Our target was the septum site-determining protein MinC from Clostridia, possibly a single domain of it: MPHYQETVLLCKNVRSGQKLACRGNIVILGDVNPGAEVVAGGNIVVMGCLRGMAHAGALGDQNAVISAYRLSPTQLRIADHITRPPDNEVVTAKNPELARIREDKVVIEKLKI

Our starting binder was this nanobody: EVQLVESGGGLVQPGGSLRLSCAASGFTFSDYYMSWVRQAPGKGLEWIGRIILEFLVNYNPSLKSLVTISRDNSKNTLYLQMNSLRAEDTATYYCARVSRDTTALDYWGQGTTVTVSS

In silico complex, binder last:
Amino acid sequence: MPHYQETVLLCKNVRSGQKLACRGNIVILGDVNPGAEVVAGGNIVVMGCLRGMAHAGALGDQNAVISAYRLSPTQLRIADHITRPPDNEVVTAKNPELARIREDKVVIEKLKI
Amino acid sequence: EVQLVESGGGLVQPGGSLRLSCAASGFTFSDYYMSWVRQAPGKGLEWIGRIILEFLVNYNPSLKSLVTISRDNSKNTLYLQMNSLRAEDTATYYCARVSRDTTALDYWGQGTTVTVSS
Repeated sequence: MPHYQETVLLCKNVRSGQKLACRGNIVILGDVNPGAEVVAGGNIVVMGCLRGMAHAGALGDQNAVISAYRLSPTQLRIADHITRPPDNEVVTAKNPELARIREDKVVIEKLKI
Repeated sequence: EVQLVESGGGLVQPGGSLRLSCAASGFTFSDYYMSWVRQAPGKGLEWIGRIILEFLVNYNPSLKSLVTISRDNSKNTLYLQMNSLRAEDTATYYCARVSRDTTALDYWGQGTTVTVSS
């Protein structure tokens, strides 16, 4: 059965140096730029390019997900698990993707449309 | 040099309340998640909770009703409010900084001792 959670909808970009936090879910209709930070107790959905840091499930929810139209983050966290790209490589996402915990690791999966 | 200095410990009667402080220096305090951990005599470390930003706090479920973690970024200070204290809350209480690159606690204070006794 679906569980209702409070969700914040932001209809603009999150710019470098901005920090956004919510106990529930966050939906961003825009980009999350490098140097921006988005933290949610629940899920994070970015209808744009996620290039900053995102932390879903921040209160311990290991089932939380992070999704973006283009997922190119500086760092992702879900609950207590972290992943980030290698320092010397540029990763350009070509399809919408979803990050979730699988076998104690944050994994990136194609979002099947 | 990263420094974390706890204060506010001491002797308190059962049922009492106590507020611990942790003064931070040597880093940009507002950029870091912070944590409280305690160690009862002869026991292992027990994680109390982590404050993520100003208002998001992840608590040890067994302690959630007894403690409140807060921070004042303008004073570079982390707080632990404890209520309805019992003898089993006797412990050394540590302030710790959460690494930005891992989940590990990378710097610790020396601790402040709380004794709950009649």

The site lay across several MinC strands and adjoining loops, where hydrophobic Ala21, Val39, Ala58 and Leu59 sat among polar and charged residues. Numbering is sequential along each chain, with no antibody scheme. Every structure and binding effect here was computed, and none was measured.

## Design 1: Y33Q

With Y33Q, predicted association was strongly disfavored relative to the start, our first running best. In CDR1, Tyr33 had rested against the target's His55 and hydrogen-bonded to it. Glutamine can hydrogen-bond but has no ring, and this variant could not be placed reliably.

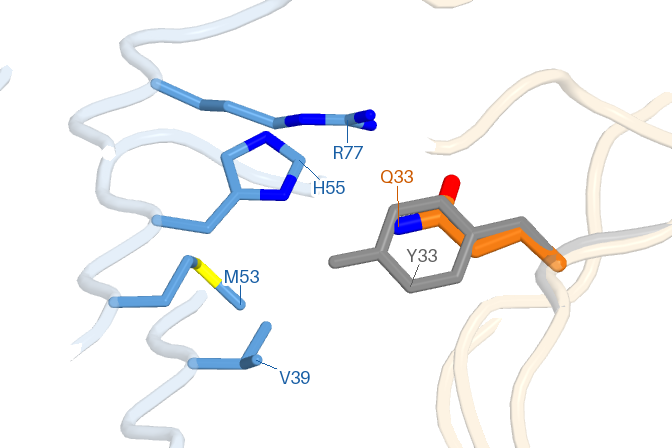
Y33Q overlaid on the earlier pose, with the old side chain gray, the new one orange, and target Val39, Met53, His55 and Arg77 blue. Only one of the repeated predictions is pictured each time, with dashes for its possible hydrogen bonds; the description keeps to bonds found in a majority of the models.

## Design 2: Y33I/V57A

As a result of Y33I/V57A, much predicted affinity was lost. Isoleucine offered neither ring nor hydroxyl to the target's His55, while Val57 in CDR2 had only grazed target Leu59. Position 33 was the likelier cause, though no dependable pose emerged.

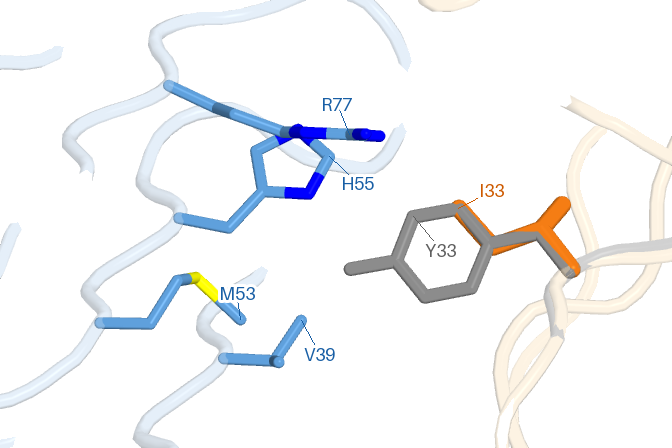
Y33I overlaid on the earlier pose, near target His55 and Arg77.

## Design 3: D31T

Engineered into the running best, D31T loosened modelled binding. Asp31 in CDR1 had formed a salt bridge with the target's Lys19. The new pose was uncertain, but neutral threonine could not have supplied that charge pair.

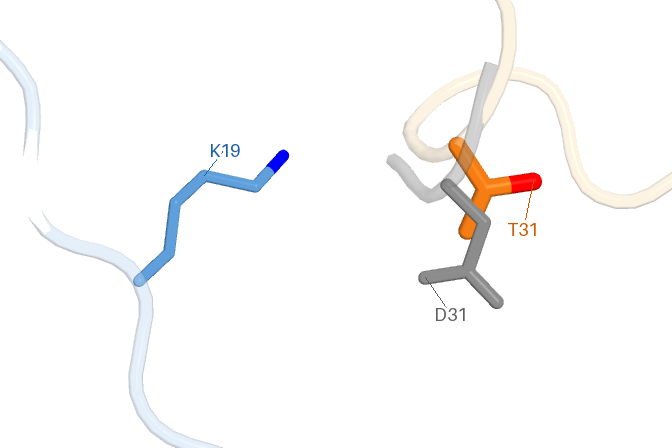
D31T beside target Lys19.

## Design 4: R50G/D101N

Introducing R50G/D101N was predicted to lower binding. Glycine removed a CDR2 salt bridge to the target's Asp80, whereas Asp101 in CDR3 had hardly met MinC. With two substitutions and an unsettled pose, the cost could not be apportioned.

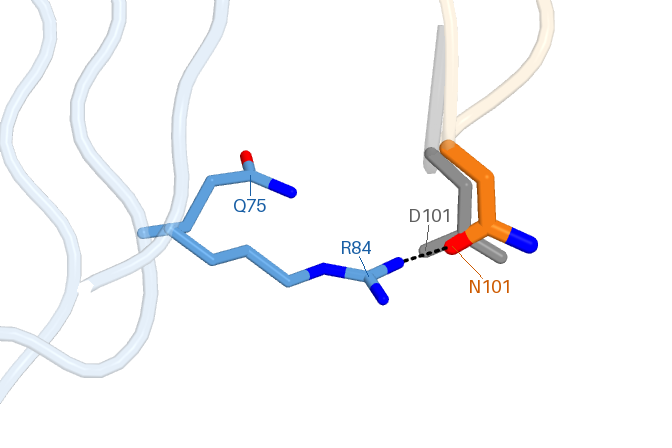
D101N with target Gln75 and Arg84.

## Design 5: I52R/T102Q

For the binder carrying I52R/T102Q, computed association was heavily disfavored. Ile52 in CDR2 had leaned on the target's Ala58, while Thr102 in CDR3 had brushed target Arg77 and Ile82. A long, charged arginine plausibly suited the nonpolar contact poorly, although no reliable structure showed this.

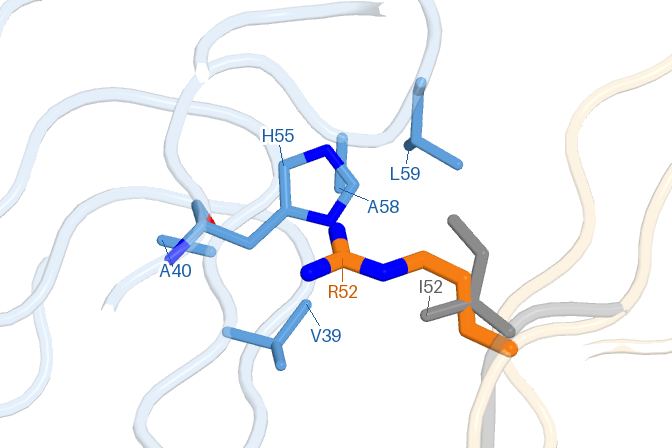
I52R overlaid on the earlier pose, among target Val39, Ala58 and Leu59.

## Design 6: D101L

With D101L, predicted affinity was neither gained nor lost. Where aspartate had skimmed the surface, Leu101 made a backbone hydrogen bond with target Arg84, and the binder's Phe55 settled against target Arg23. These contacts brought no net benefit, so Asp101 stayed.

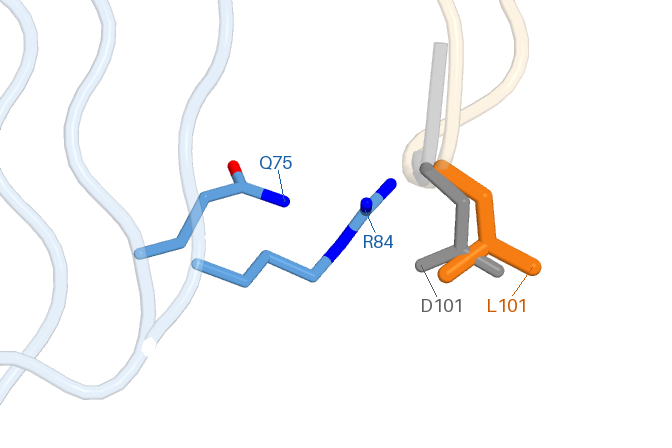
D101L with target Gln75 and Arg84.

## Design 7: D101T

Built into the running best, D101T preserved modelled binding. Like aspartate, threonine only grazed the target's Gln75, Arg77 and Ile82, suggesting a tolerant, peripheral position. It was not carried forward.

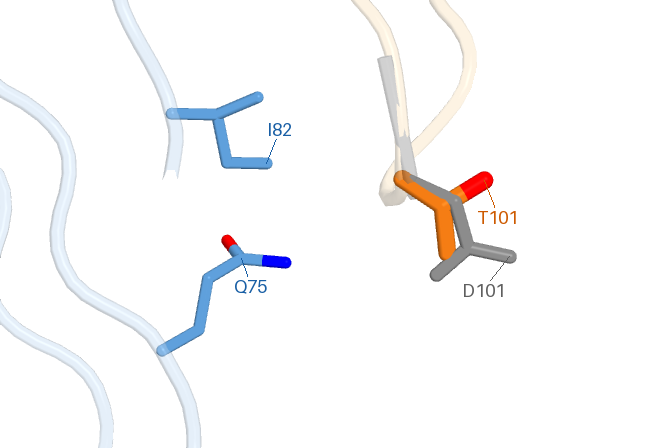
D101T with target Gln75 and Ile82.

## Design 8: Y33F

Introducing Y33F was predicted to lower binding sharply. Phenylalanine kept the ring that had lain against target His55 and lacked only the hydroxyl, yet no trustworthy pose remained. Taken with glutamine and isoleucine, this suggested a need for tyrosine's hydrogen bond, held in place by its ring.

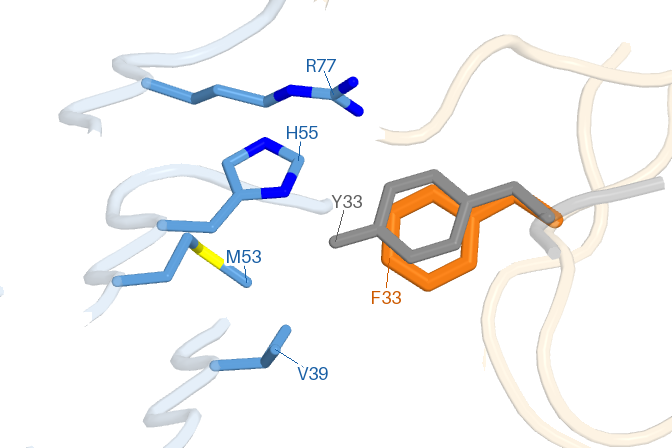
Y33F among target Val39, Met53, His55 and Arg77.

## Design 9: L56V/T103S

For the binder carrying L56V/T103S, predicted association was strongly disfavored. Leu56 in CDR2 had contacted the target's Arg23 and Val39, and Thr103 in CDR3 its Asp80. Shortening both side chains probably cost packing, but the resulting arrangement was unclear.

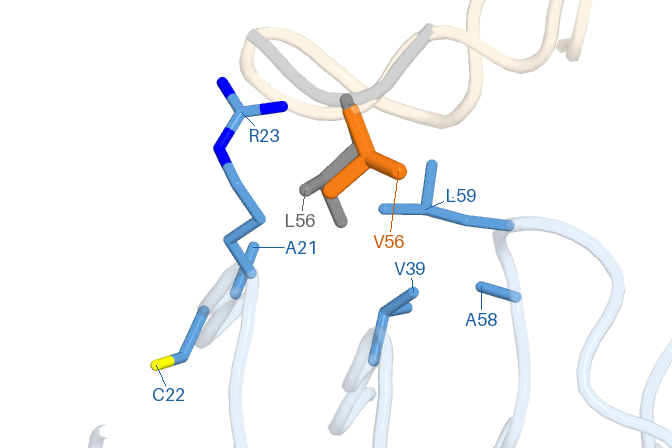
L56V overlaid on the earlier pose, near target Arg23, Val39 and Leu59.

## Design 10: R50N/L53M

After R50N/L53M, computed affinity was about unchanged. Asn50 gave up the salt bridge to target Asp80, Met53 in CDR2 met target Ala21 instead of Val39, and the binder's Phe55 reached target Arg23. Either new packing offset the loss or the bridge was dispensable. The start remained the running best.

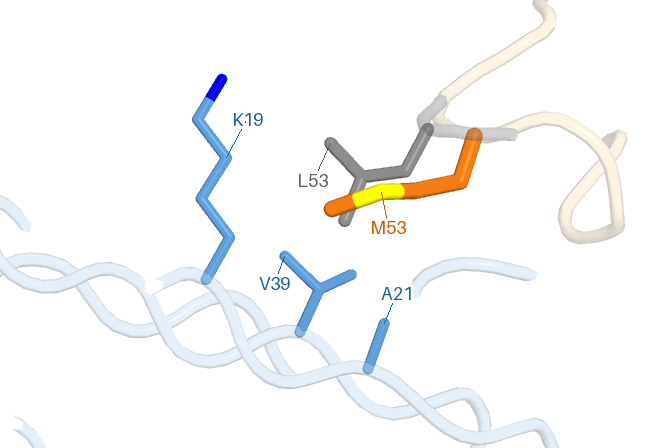
L53M with target Lys19, Ala21 and Val39.

## Design 11: N58Q

Engineered into the running best, N58Q tightened predicted binding and was carried forward. This CDR2 position lay against the target's Leu59 both before and after. Glutamine's extra methylene may have improved the fit, but the contacts alone did not explain the gain.

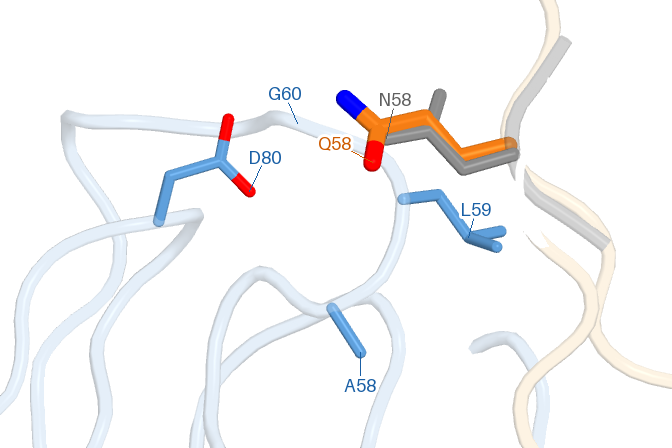
N58Q with target Ala58, Leu59, Gly60 and Asp80.

## Design 12: L53F/F55I

Introducing L53F/F55I was predicted to raise binding, and both CDR2 substitutions were kept. In the running best, Leu53 had only brushed the target's Lys19 and Ala21, whereas Phe53 spread over its Lys19, Glu37 and Val39. Ile55 retained a backbone hydrogen bond with target Arg23 but ceded target Ala21 to the binder's Leu56, while Ile52 gained target Val39. The broad ring at position 53 plausibly helped, though neither substitution was tried alone.

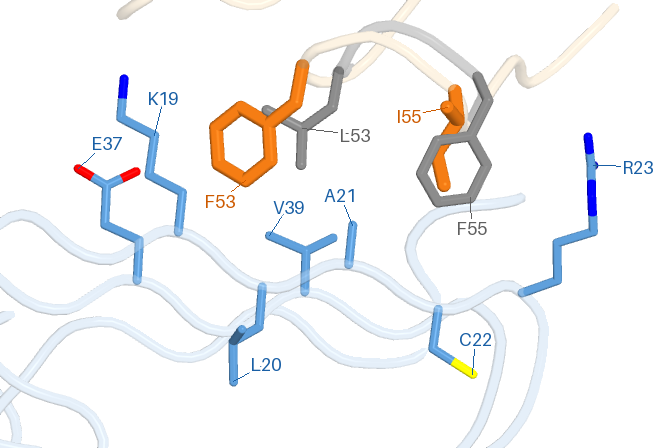
L53F/F55I with target Lys19, Ala21, Arg23, Glu37 and Val39.

## Design 13: R50W

With R50W, modelled association was strongly disfavored relative to the running best. Arg50 had paired with target Asp80 and hydrogen-bonded to the backbone of target Ala58, which tryptophan scarcely reached. The binder's Thr103 also lost target Ile82, although Thr102 gained a backbone hydrogen bond with target Arg77. Since asparagine had been tolerated alongside L53M, bulk probably mattered beyond the lost charge.

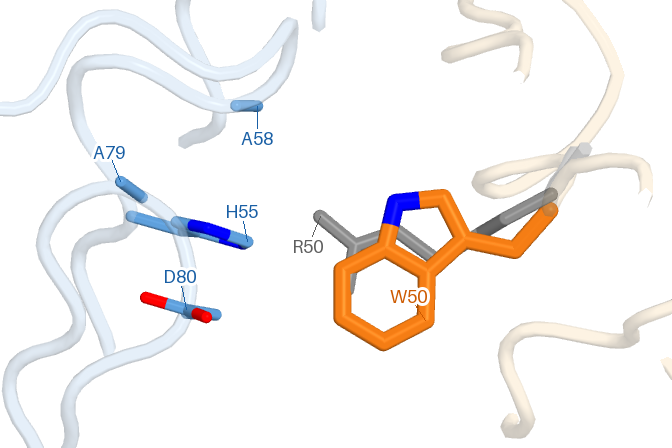
R50W with target His55, Ala58 and Asp80.

## Design 14: D31S/Y33F

As a result of D31S/Y33F, predicted affinity fell steeply. CDR1 lost both the charge facing target Lys19 and the hydroxyl facing target His55, and no convincing pose was found. This echoed the single substitutions at those positions.

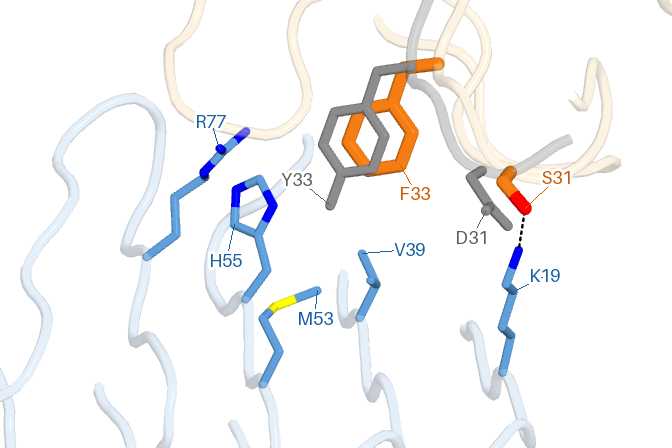
D31S/Y33F with target Lys19, His55 and Arg77.

## Design 15: I55R

Placed in the running best, I55R loosened computed binding. The backbone hydrogen bond with target Arg23 disappeared, and arginine found no lasting partner, perhaps through charge repulsion. Nearby, the binder's Ile52 lost target Ala58, and its Leu56 traded target Val39 for Leu59.

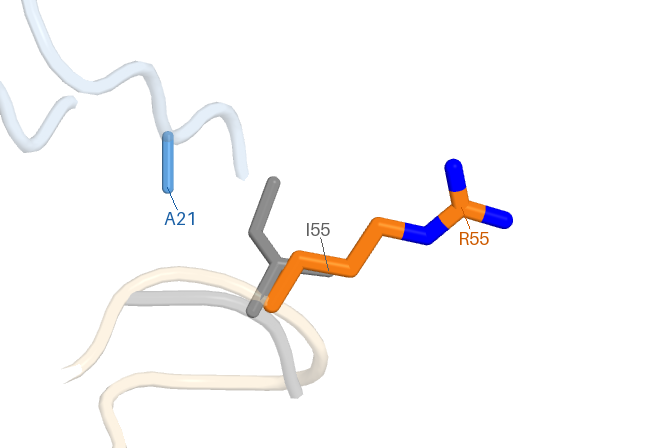
I55R beside target Ala21.

## Design 16: I52M/T103L

Introducing I52M/T103L was predicted to raise binding greatly, giving a new running best. Met52 kept target Ala58 but released Val39, while Leu103 added target Arg77 to threonine's contacts with Asp80 and Ile82. The binder's Tyr33 gained packing against target Val39 and a hydrogen bond to Arg77, which lost its backbone bond with binder Ser99. Leu56 also reached target Leu59. Leucine may have filled the space at position 103 better, but the credit belonged to the pair.

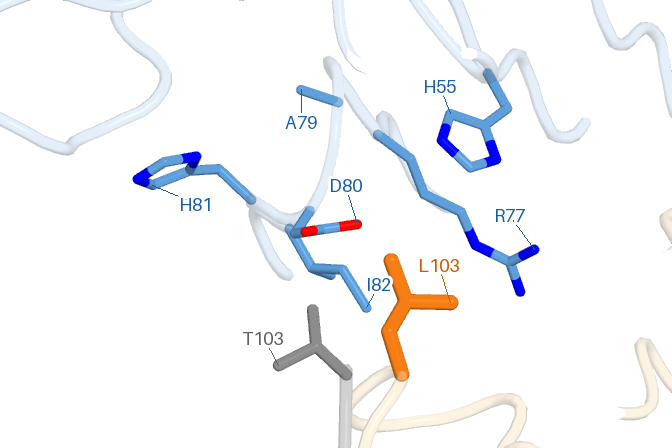
T103L with target Arg77, Asp80 and Ile82.

## Design 17: V57W/R100M

For the binder carrying V57W/R100M, predicted association was heavily disfavored. Trp57, like valine, stayed at the margin. In CDR3, Met100 kept the backbone hydrogen bonds with target Gln75 and Arg77 but lost the salt bridge to Glu37, the likelier cause. Elsewhere, Tyr33 lost target Val39 and Ile55 gained target Ala21.

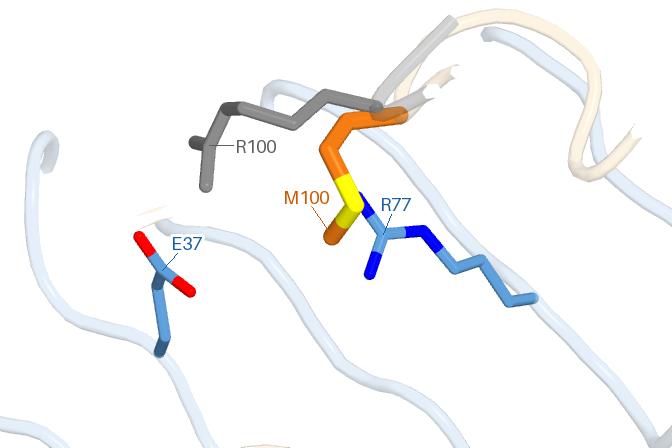
R100M with target Glu37 and Arg77.

## Design 18: L56I/L103G

As a result of L56I/L103G, much modelled affinity was lost. Ile56 exchanged target Arg23 for Ala21, while Gly103 left target Arg77 and Asp80 and hardly reached Ile82. The binder's Tyr33 lost target Val39 and Arg77, and Gln58 lost a hydrogen bond to the backbone of target Leu59. Removing the side chain at 103 probably left a gap, though its effect was not isolated.

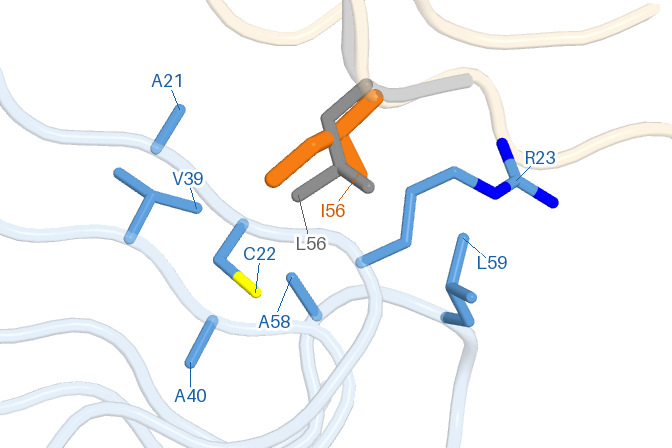
L56I among target Ala21, Arg23, Val39 and Leu59.

## What the predictions favored

The best overall was design 16, which carried I52M/L53F/F55I/N58Q/T103L and was predicted to bind far better than the start, with a confidently modelled interface.

Its sequence was: EVQLVESGGGLVQPGGSLRLSCAASGFTFSDYYMSWVRQAPGKGLEWIGRIMFEILVQYNPSLKSLVTISRDNSKNTLYLQMNSLRAEDTATYYCARVSRDTLALDYWGQGTTVTVSS

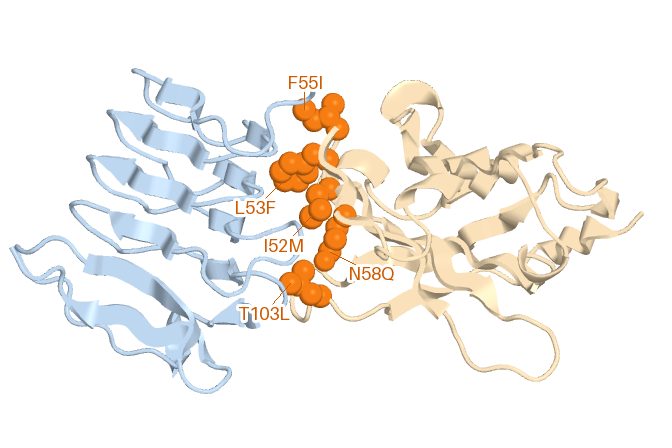
The final complex, with the target pale blue, the binder pale orange and side chains that differ from the start as orange spheres.

On the polar side, the predictions favored Tyr33, hydrogen-bonding to the target's His55 and Arg77, together with complementary charges: Asp31 for target Lys19, Arg100 for target Glu37 and, less certainly, Arg50 for target Asp80.

For packing, they favored sizeable hydrophobic side chains, with Met52, Phe53 and Leu56 over the target's patch around Val39 and Ala58, and Leu103 beside target Ile82. Most of that evidence came from paired substitutions. Gln58 suited target Leu59, while binder position 101 tolerated change.

They argued against replacing the binder's Tyr33, even with phenylalanine, and against neutralizing Asp31 or placing tryptophan at 50 or arginine at 55. On paired evidence, they also disfavored arginine at 52, removing the charge at 100, and shrinking the side chains at 56 and 103.